User: Which surface of the reactive intermediate/imine deaminase from Betaproteobacteria does this 68-residue minibinder cover?

Target: MANQTIQTKLAPAALGAYSQGIKAGATVYVSGQLGLSESSSALPSTFSEQARQAFLNIESILKEVGLTRHDVVKFTVFLSDLNNFSELNNLMESLFMSGSFPARSVIQASRLPKDALIEIDAIAVH

Starting binder: SSPEEDAMLYAMVDIGLKIVEKLIKEKGASPQLKQLLSMAKEMQTMPPDDAAVMLRSFLRKLARYLAQ

Predicted complex (target, then binder):
Amino acid sequence: MANQTIQTKLAPAALGAYSQGIKAGATVYVSGQLGLSESSSALPSTFSEQARQAFLNIESILKEVGLTRHDVVKFTVFLSDLNNFSELNNLMESLFMSGSFPARSVIQASRLPKDALIEIDAIAVH
Amino acid sequence: SSPEEDAMLYAMVDIGLKIVEKLIKEKGASPQLKQLLSMAKEMQTMPPDDAAVMLRSFLRKLARYLAQ
Repeated sequence: MANQTIQTKLAPAALGAYSQGIKAGATVYVSGQLGLSESSSALPSTFSEQARQAFLNIESILKEVGLTRHDVVKFTVFLSDLNNFSELNNLMESLFMSGSFPARSVIQASRLPKDALIEIDAIAVH
Repeated sequence: SSPEEDAMLYAMVDIGLKIVEKLIKEKGASPQLKQLLSMAKEMQTMPPDDAAVMLRSFLRKLARYLAQ
């Protein structure tokens, strides 16, 4: 079997018909992450806190297969409100180097799970 | 990890940083080299277990850079 299920207790458990991540050869697919920590049932109130936690959850899942955020080639970002676009950009500029930003799509969703302000998925490569 | 293992880890990080700094001086600061530099600097202040994971990613990327 070529595919490997990725699971870590350092990110919110997958409570549904999905895995936290899948490794298929050298490519890793990380499921959409909300700003929930593994230890909290409630989302933080601010966009900035939710966004930071969502990125941390992605990094925790990647760590399970020996990768970091620097191995991400594509992020897909869902915002409940595009007015938060500038805060997203500020955070990503603190996490990545200019000239080495991953590919990215950003779109406004009418509603996200748990009424979240942000959801992020990622594709990373070894 | 032991204090000895941690010291070796951070010594390897320092060597990696110096290699990247030398490459930048010789070839210019391409996006790939800027990313490697940022990773090396970040590793210097990480806890050992996190730094070890990032060092593996750093070494893969450096090897790819050198092979092109």

Advisor: Its second and third helices cover a patch of helix and loop spanning target Lys63 to Asp71, target Met97 to Ser100, and target His126. All structures and binding effects here come from computed models of the complex, not measurements. Each round makes substitutions in the best binder so far, the template.

User: What do p.Asp50Tyr and p.Arg60Leu do?

Advisor: Predicted affinity decreases sharply, so the template stays. In the binder's third helix, Asp50 forms a salt bridge with target Lys63, while Arg60 pairs with target Asp71 and hydrogen-bonds to the target Gly66 backbone. Removing both charges may explain why the variant cannot be placed reliably.

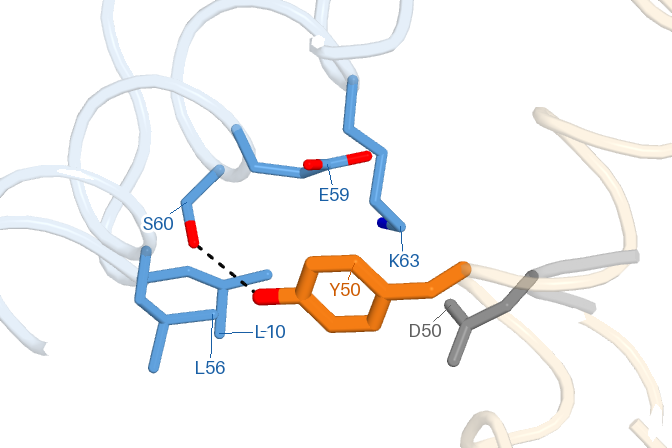
The p.Asp50Tyr site near target Glu59 and Lys63, with the old side chain gray, the new orange and target residues blue. These views use one predicted model apiece and draw its polar contacts as dashes; the text goes by what most predictions agree on, which may be fewer bonds.

User: And p.Ser1Asp with p.Ser57Asn?

Advisor: Predicted affinity decreases, and neither is kept. Binder Ser1 has no stable contact, but third-helix Ser57 hydrogen-bonds to target Asp71. Asparagine may be too long there, though the variant's placement is uncertain.

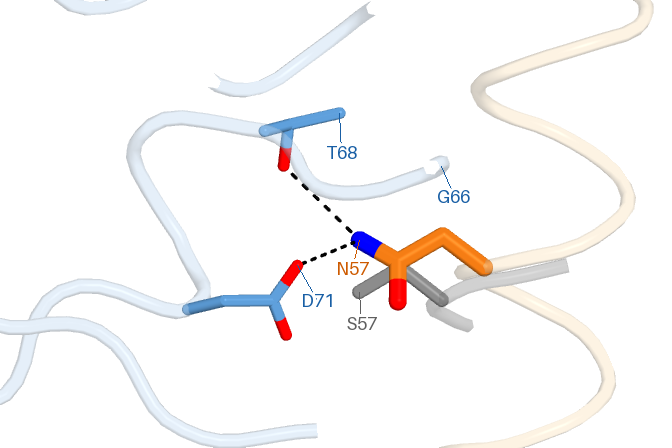
Binder p.Ser57Asn beside target Gly66, Thr68 and Asp71.

User: What about p.Glu42Trp with p.Asp50Tyr?

Advisor: The pair greatly decreases predicted affinity and is dropped. Second-helix Glu42 pairs with target Arg69 and hydrogen-bonds to target His70. Neutral aromatics cannot reproduce the salt bridges of either acid, and no dependable binding mode emerges.

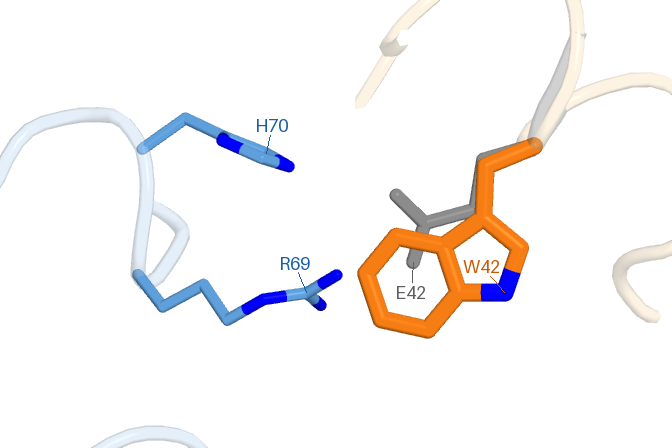
Binder p.Glu42Trp, overlaid on the template's pose, near target Arg69 and His70.

User: How do p.Ser2Thr, p.Lys34Glu and p.Leu62Tyr fare?

Advisor: Predicted affinity increases, making this the template. Binder positions 2 and 62 lack persistent target contacts before and after, and second-helix residue 34 only grazes target Met97 either way. The contacts do not explain the gain.

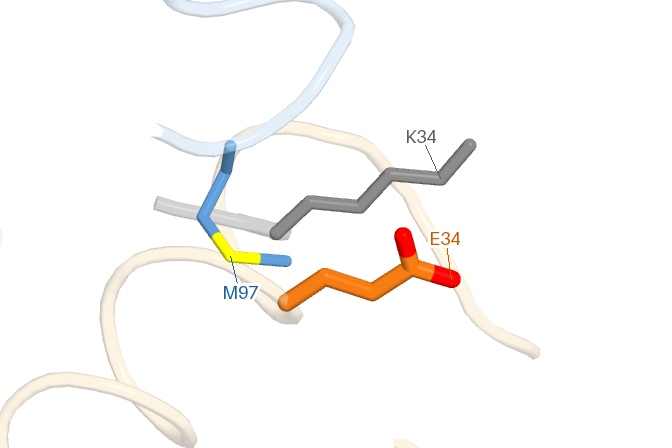
Binder p.Lys34Glu beside target Met97.

User: What follows from p.Arg56Lys and p.Arg60Val?

Advisor: A large decrease in predicted affinity rules them out. Binder Arg56 merely brushes target Gly66, and lysine keeps its charge. Losing Arg60's salt bridge to target Asp71 seems the likelier cause, but there is no trustworthy complex to inspect.

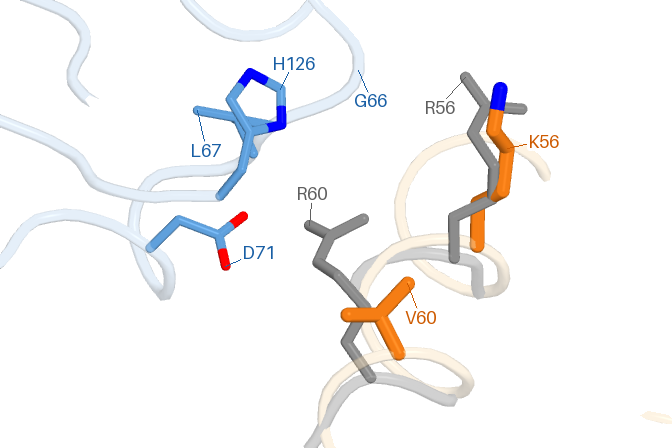
Binder p.Arg60Val and p.Arg56Lys near target Gly66 and Asp71.

User: And p.Glu34Gln, p.Gln35Met, p.Arg60Lys and p.Lys61Ala together?

Advisor: Predicted affinity decreases steeply, and the template stands. Binder Glu34 and Gln35 lie by target Met97, Arg60 pairs with target Asp71, and Lys61 rests against target His70, hydrogen-bonding to its backbone. Alanine's side chain cannot make that bond, but with the variant's position unresolved, no single substitution can be blamed.

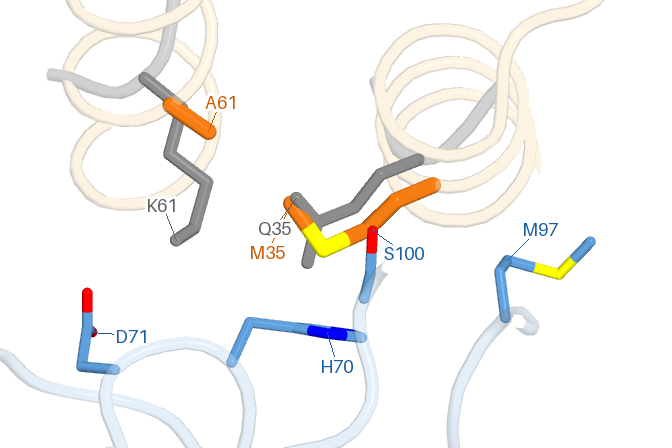
Binder p.Gln35Met and p.Lys61Ala with target His70, Asp71, Met97 and Ser100.

User: What do p.Met54Ala and p.Arg60Leu give?

Advisor: They strongly decrease predicted affinity and are discarded. Third-helix Met54 sits against target Thr68. Trimming it while removing Arg60's charge plausibly costs both packing and attraction to target Asp71; the variant has no clear docking position.

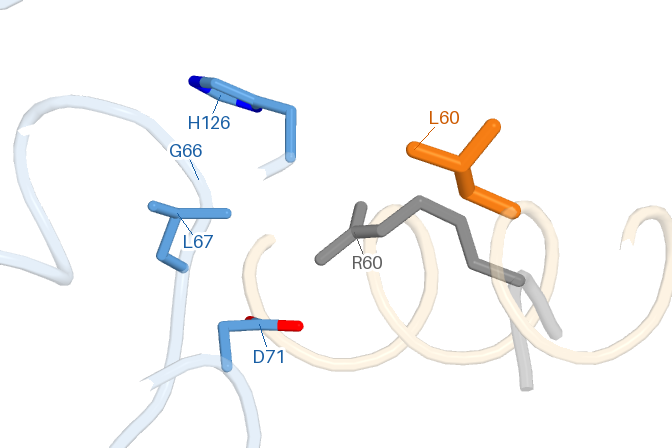
Binder p.Arg60Leu near target Gly66, Asp71 and His126.

User: How about p.Gln35His, p.Ser57Ala and p.Arg64Met?

Advisor: Predicted affinity decreases greatly, so none carries forward. Binder Gln35 touches target Met97, while Ser57 and Arg64 hydrogen-bond to target Asp71 and the target His126 backbone, respectively. The new contacts are uncertain, but alanine and methionine lack side-chain donors, which may matter.

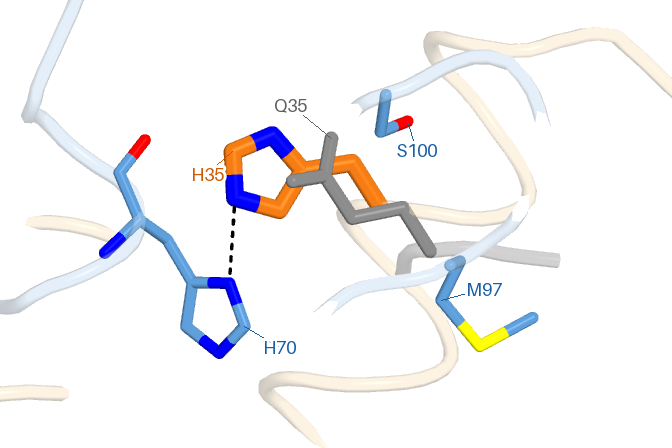
Binder p.Gln35His among target His70, Met97 and Ser100.

User: And p.Lys61Leu with p.Arg64Asn?

Advisor: Again predicted affinity decreases sharply, leaving the template unchanged. The original long, basic side chains reach the backbone of target His70 and His126. Leucine cannot donate such a bond and asparagine may fall short, consistent with the lack of a settled pose.

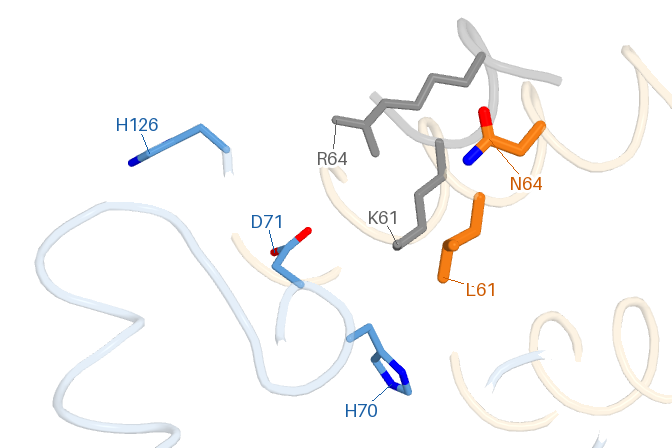
Binder p.Lys61Leu and p.Arg64Asn near target His70, Asp71 and His126.

User: What happens with p.Val53Asp, p.Lys61Tyr and p.Arg64Ser?

Advisor: This round brings a large decrease in predicted affinity and is set aside. Third-helix Val53 nestles against target Lys63, Gly66 and Leu67, where burying an acid could be costly. The hydrogen bonds from binder Lys61 and Arg64 are also at risk, though no reliable structure shows this.

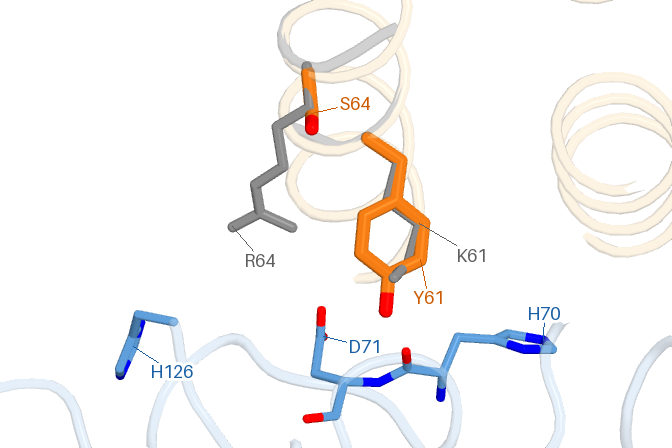
Binder p.Lys61Tyr and p.Arg64Ser, overlaid on the template's pose, near target His70, Asp71 and His126.

User: What about p.Gln35Phe, p.Glu42Arg and p.Arg56Glu?

Advisor: Predicted affinity decreases heavily; all are dropped. Arginine at binder position 42 could turn the salt bridge with target Arg69 into repulsion. The other substitutions, by target Met97 and Gly66, may contribute, and the binding geometry is unresolved.

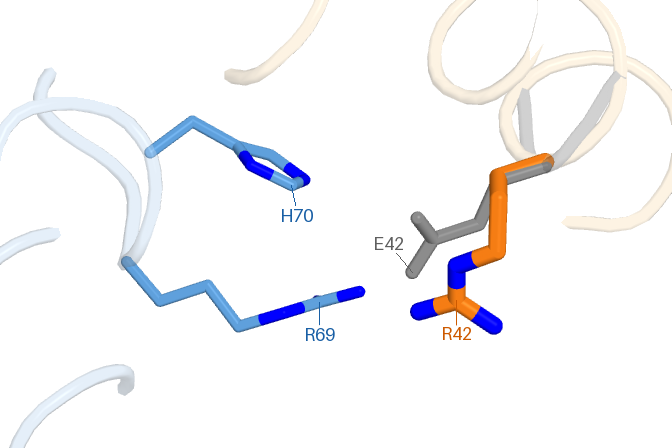
Binder p.Glu42Arg, superimposed on the template's pose, beside target Arg69 and His70.

User: How do p.Val53Ile and p.Lys61His fare?

Advisor: They increase predicted affinity and enter the template. Binder Ile53 meets target Lys63 and Gly66 but no longer Leu67. His61 keeps the backbone bond to target His70 without lysine's packing. Elsewhere, binder Ser57 gains a hydrogen bond to target Thr68, and Arg60 settles against target His126. The helix may sit better, though neither substitution is isolated.

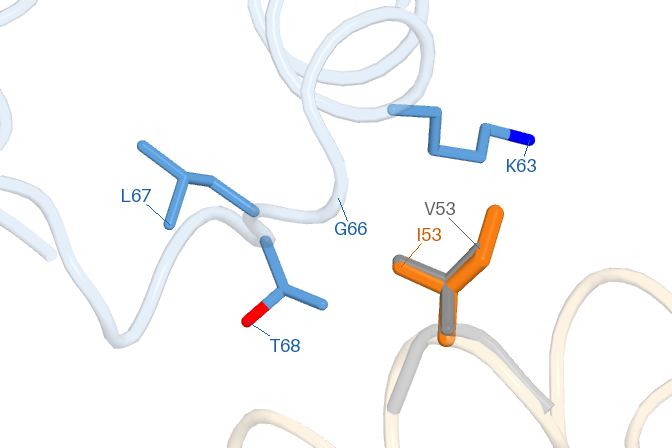
Binder p.Val53Ile with target Lys63, Gly66, Leu67 and Thr68.

User: And p.Ile15Glu with p.Gln35Leu?

Advisor: Predicted affinity increases, and both are kept. Binder Gln35 touches target Ser100 in the outgoing template, whereas Leu35 also reaches target His70 and Met97. Leucine plausibly suits that ring and nonpolar side chain. First-helix position 15 makes no lasting contact either way, but could act indirectly.

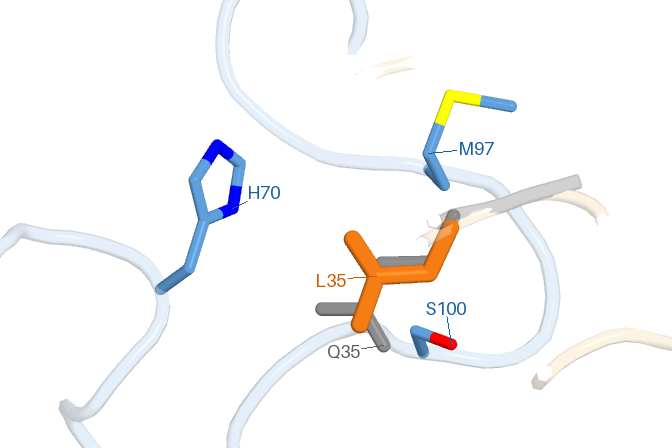
Binder p.Gln35Leu among target His70, Met97 and Ser100.

User: What do p.Glu34Arg, p.His61Lys and p.Leu66Lys do?

Advisor: Predicted affinity is essentially unchanged, so the template stays. Binder Arg34 gains a hydrogen bond to the target Ser98 backbone, Lys61 adds packing against target His70 and a salt bridge to target Asp71, and Ile53 reaches target Leu67. Losing Ser57's bond to target Thr68 and Arg60's contact with target His126 may offset this. Binder position 66 stays out of steady contact.

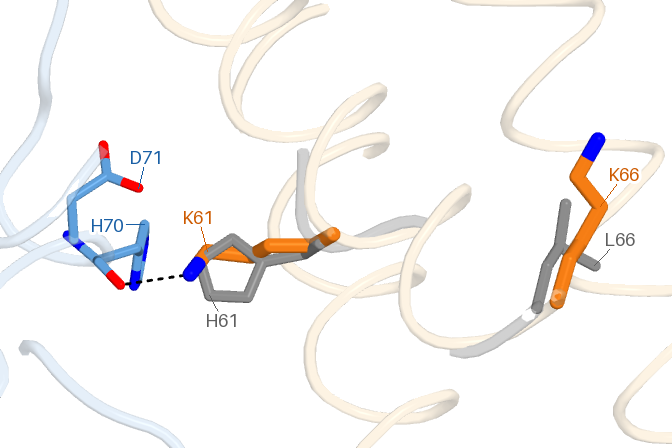
Binder p.His61Lys and p.Leu66Lys, shown with target His70 and Asp71.

User: And p.Leu17Lys, p.Glu34Arg, p.Arg56Ala and p.His61Lys?

Advisor: Here predicted affinity increases, giving a new template. The previous round's contact gains and losses recur. Binder Ala56 gives up a glancing touch on target Gly66, and first-helix position 17 remains without stable contact. The advantage may come from p.Leu17Lys, p.Arg56Ala or retaining Leu66; the contacts cannot say which.

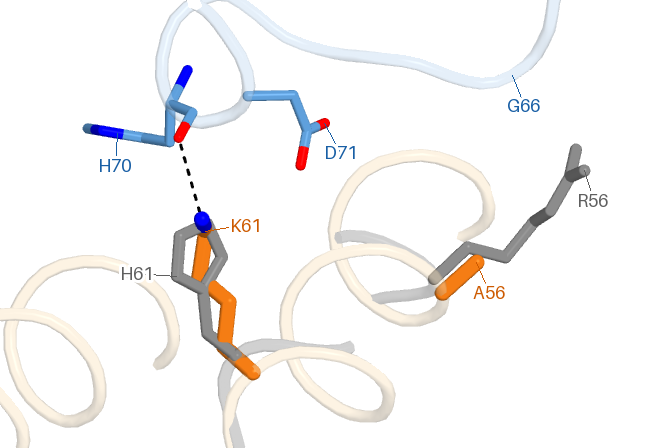
Binder p.His61Lys and p.Arg56Ala with target Gly66, His70 and Asp71.

User: What about p.Leu35Ser and p.Arg60Ile?

Advisor: Predicted affinity decreases drastically, and neither is retained. Serine is probably too small to replace leucine against target His70, Met97 and Ser100, and isoleucine cannot form arginine's salt bridge with target Asp71. No convincing arrangement emerges.

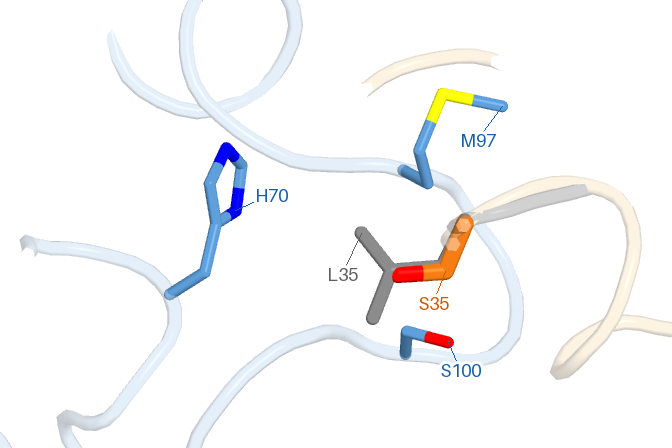
Binder p.Leu35Ser, overlaid on the template's pose, near target His70, Met97 and Ser100.

User: How do p.Arg34Ser and p.Leu35Trp fare?

Advisor: A large decrease in predicted affinity leaves the template in place. Binder Ser34 loses the bond to target Ser98 and only skims target Met97. Trp35 touches target His70 and Ser100, even hydrogen-bonding to the histidine, but loses target Met97. Its bulk may fit poorly.

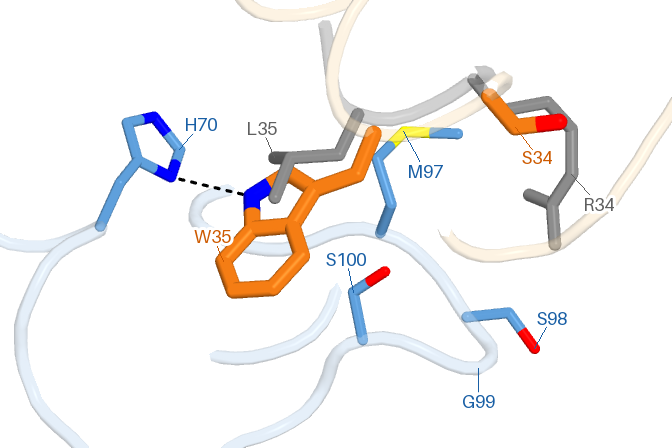
Binder p.Leu35Trp and p.Arg34Ser near target His70, Met97, Ser98 and Ser100.

User: And p.Arg34Met with p.Ser38Thr?

Advisor: Predicted affinity decreases, so both are dropped. Binder Met34 trades the bond to target Ser98 for packing against target Met97, which second-helix residue 38 touches either way. Leu35 loses target Ser100 and Ile53 loses target Leu67, suggesting a shifted fit.

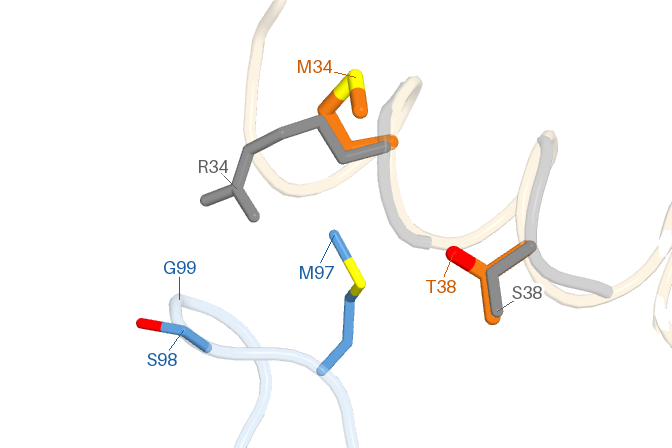
Binder p.Arg34Met and p.Ser38Thr beside target Met97, Ser98 and Gly99.

User: Which design is best overall?

Advisor: The template from round fifteen, whose predicted affinity is far above the start's. It carries p.Ser2Thr, p.Ile15Glu, p.Leu17Lys, p.Lys34Arg, p.Gln35Leu, p.Val53Ile, p.Arg56Ala and p.Leu62Tyr.

Final binder: STPEEDAMLYAMVDEGKKIVEKLIKEKGASPQLRLLLSMAKEMQTMPPDDAAIMLASFLRKYARYLAQ

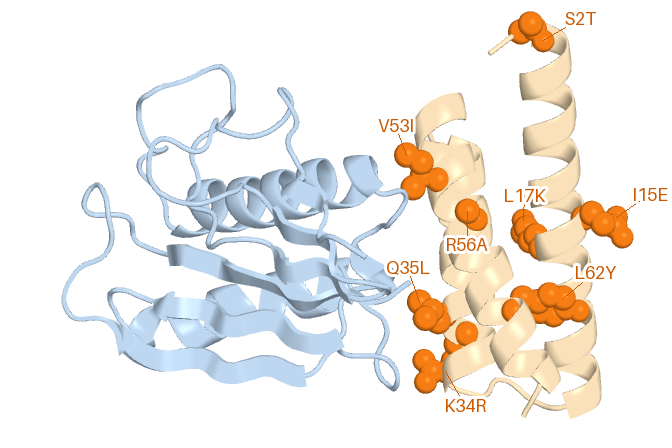
The final complex, with the target pale blue, the binder pale orange and side chains that differ from the start as orange spheres.

User: What does this target want from a binder?

Advisor: The predictions favor complementary charges: binder Glu42 and Asp50 opposite target Arg69 and Lys63, and binder Arg60 and Lys61, with Ser57's hydroxyl, around target Asp71. Histidine also serves at 61, keeping the bond to the target His70 backbone. Long donors, binder Arg34 and Arg64, reach the backbone of target Ser98 and His126.

For packing, they favor medium-sized nonpolar side chains: binder Leu35 against target His70, Met97 and Ser100, Ile53 by target Gly66, and Met39 and Met54 around target His70. Compact binder Pro31 and Ser38 meet target Gly99 and Met97.

They disfavor replacing Arg60, Arg64 or Ser57, removing either acid, or putting serine or an aromatic at 35. Because substitutions always come in groups here, each preference remains an inference.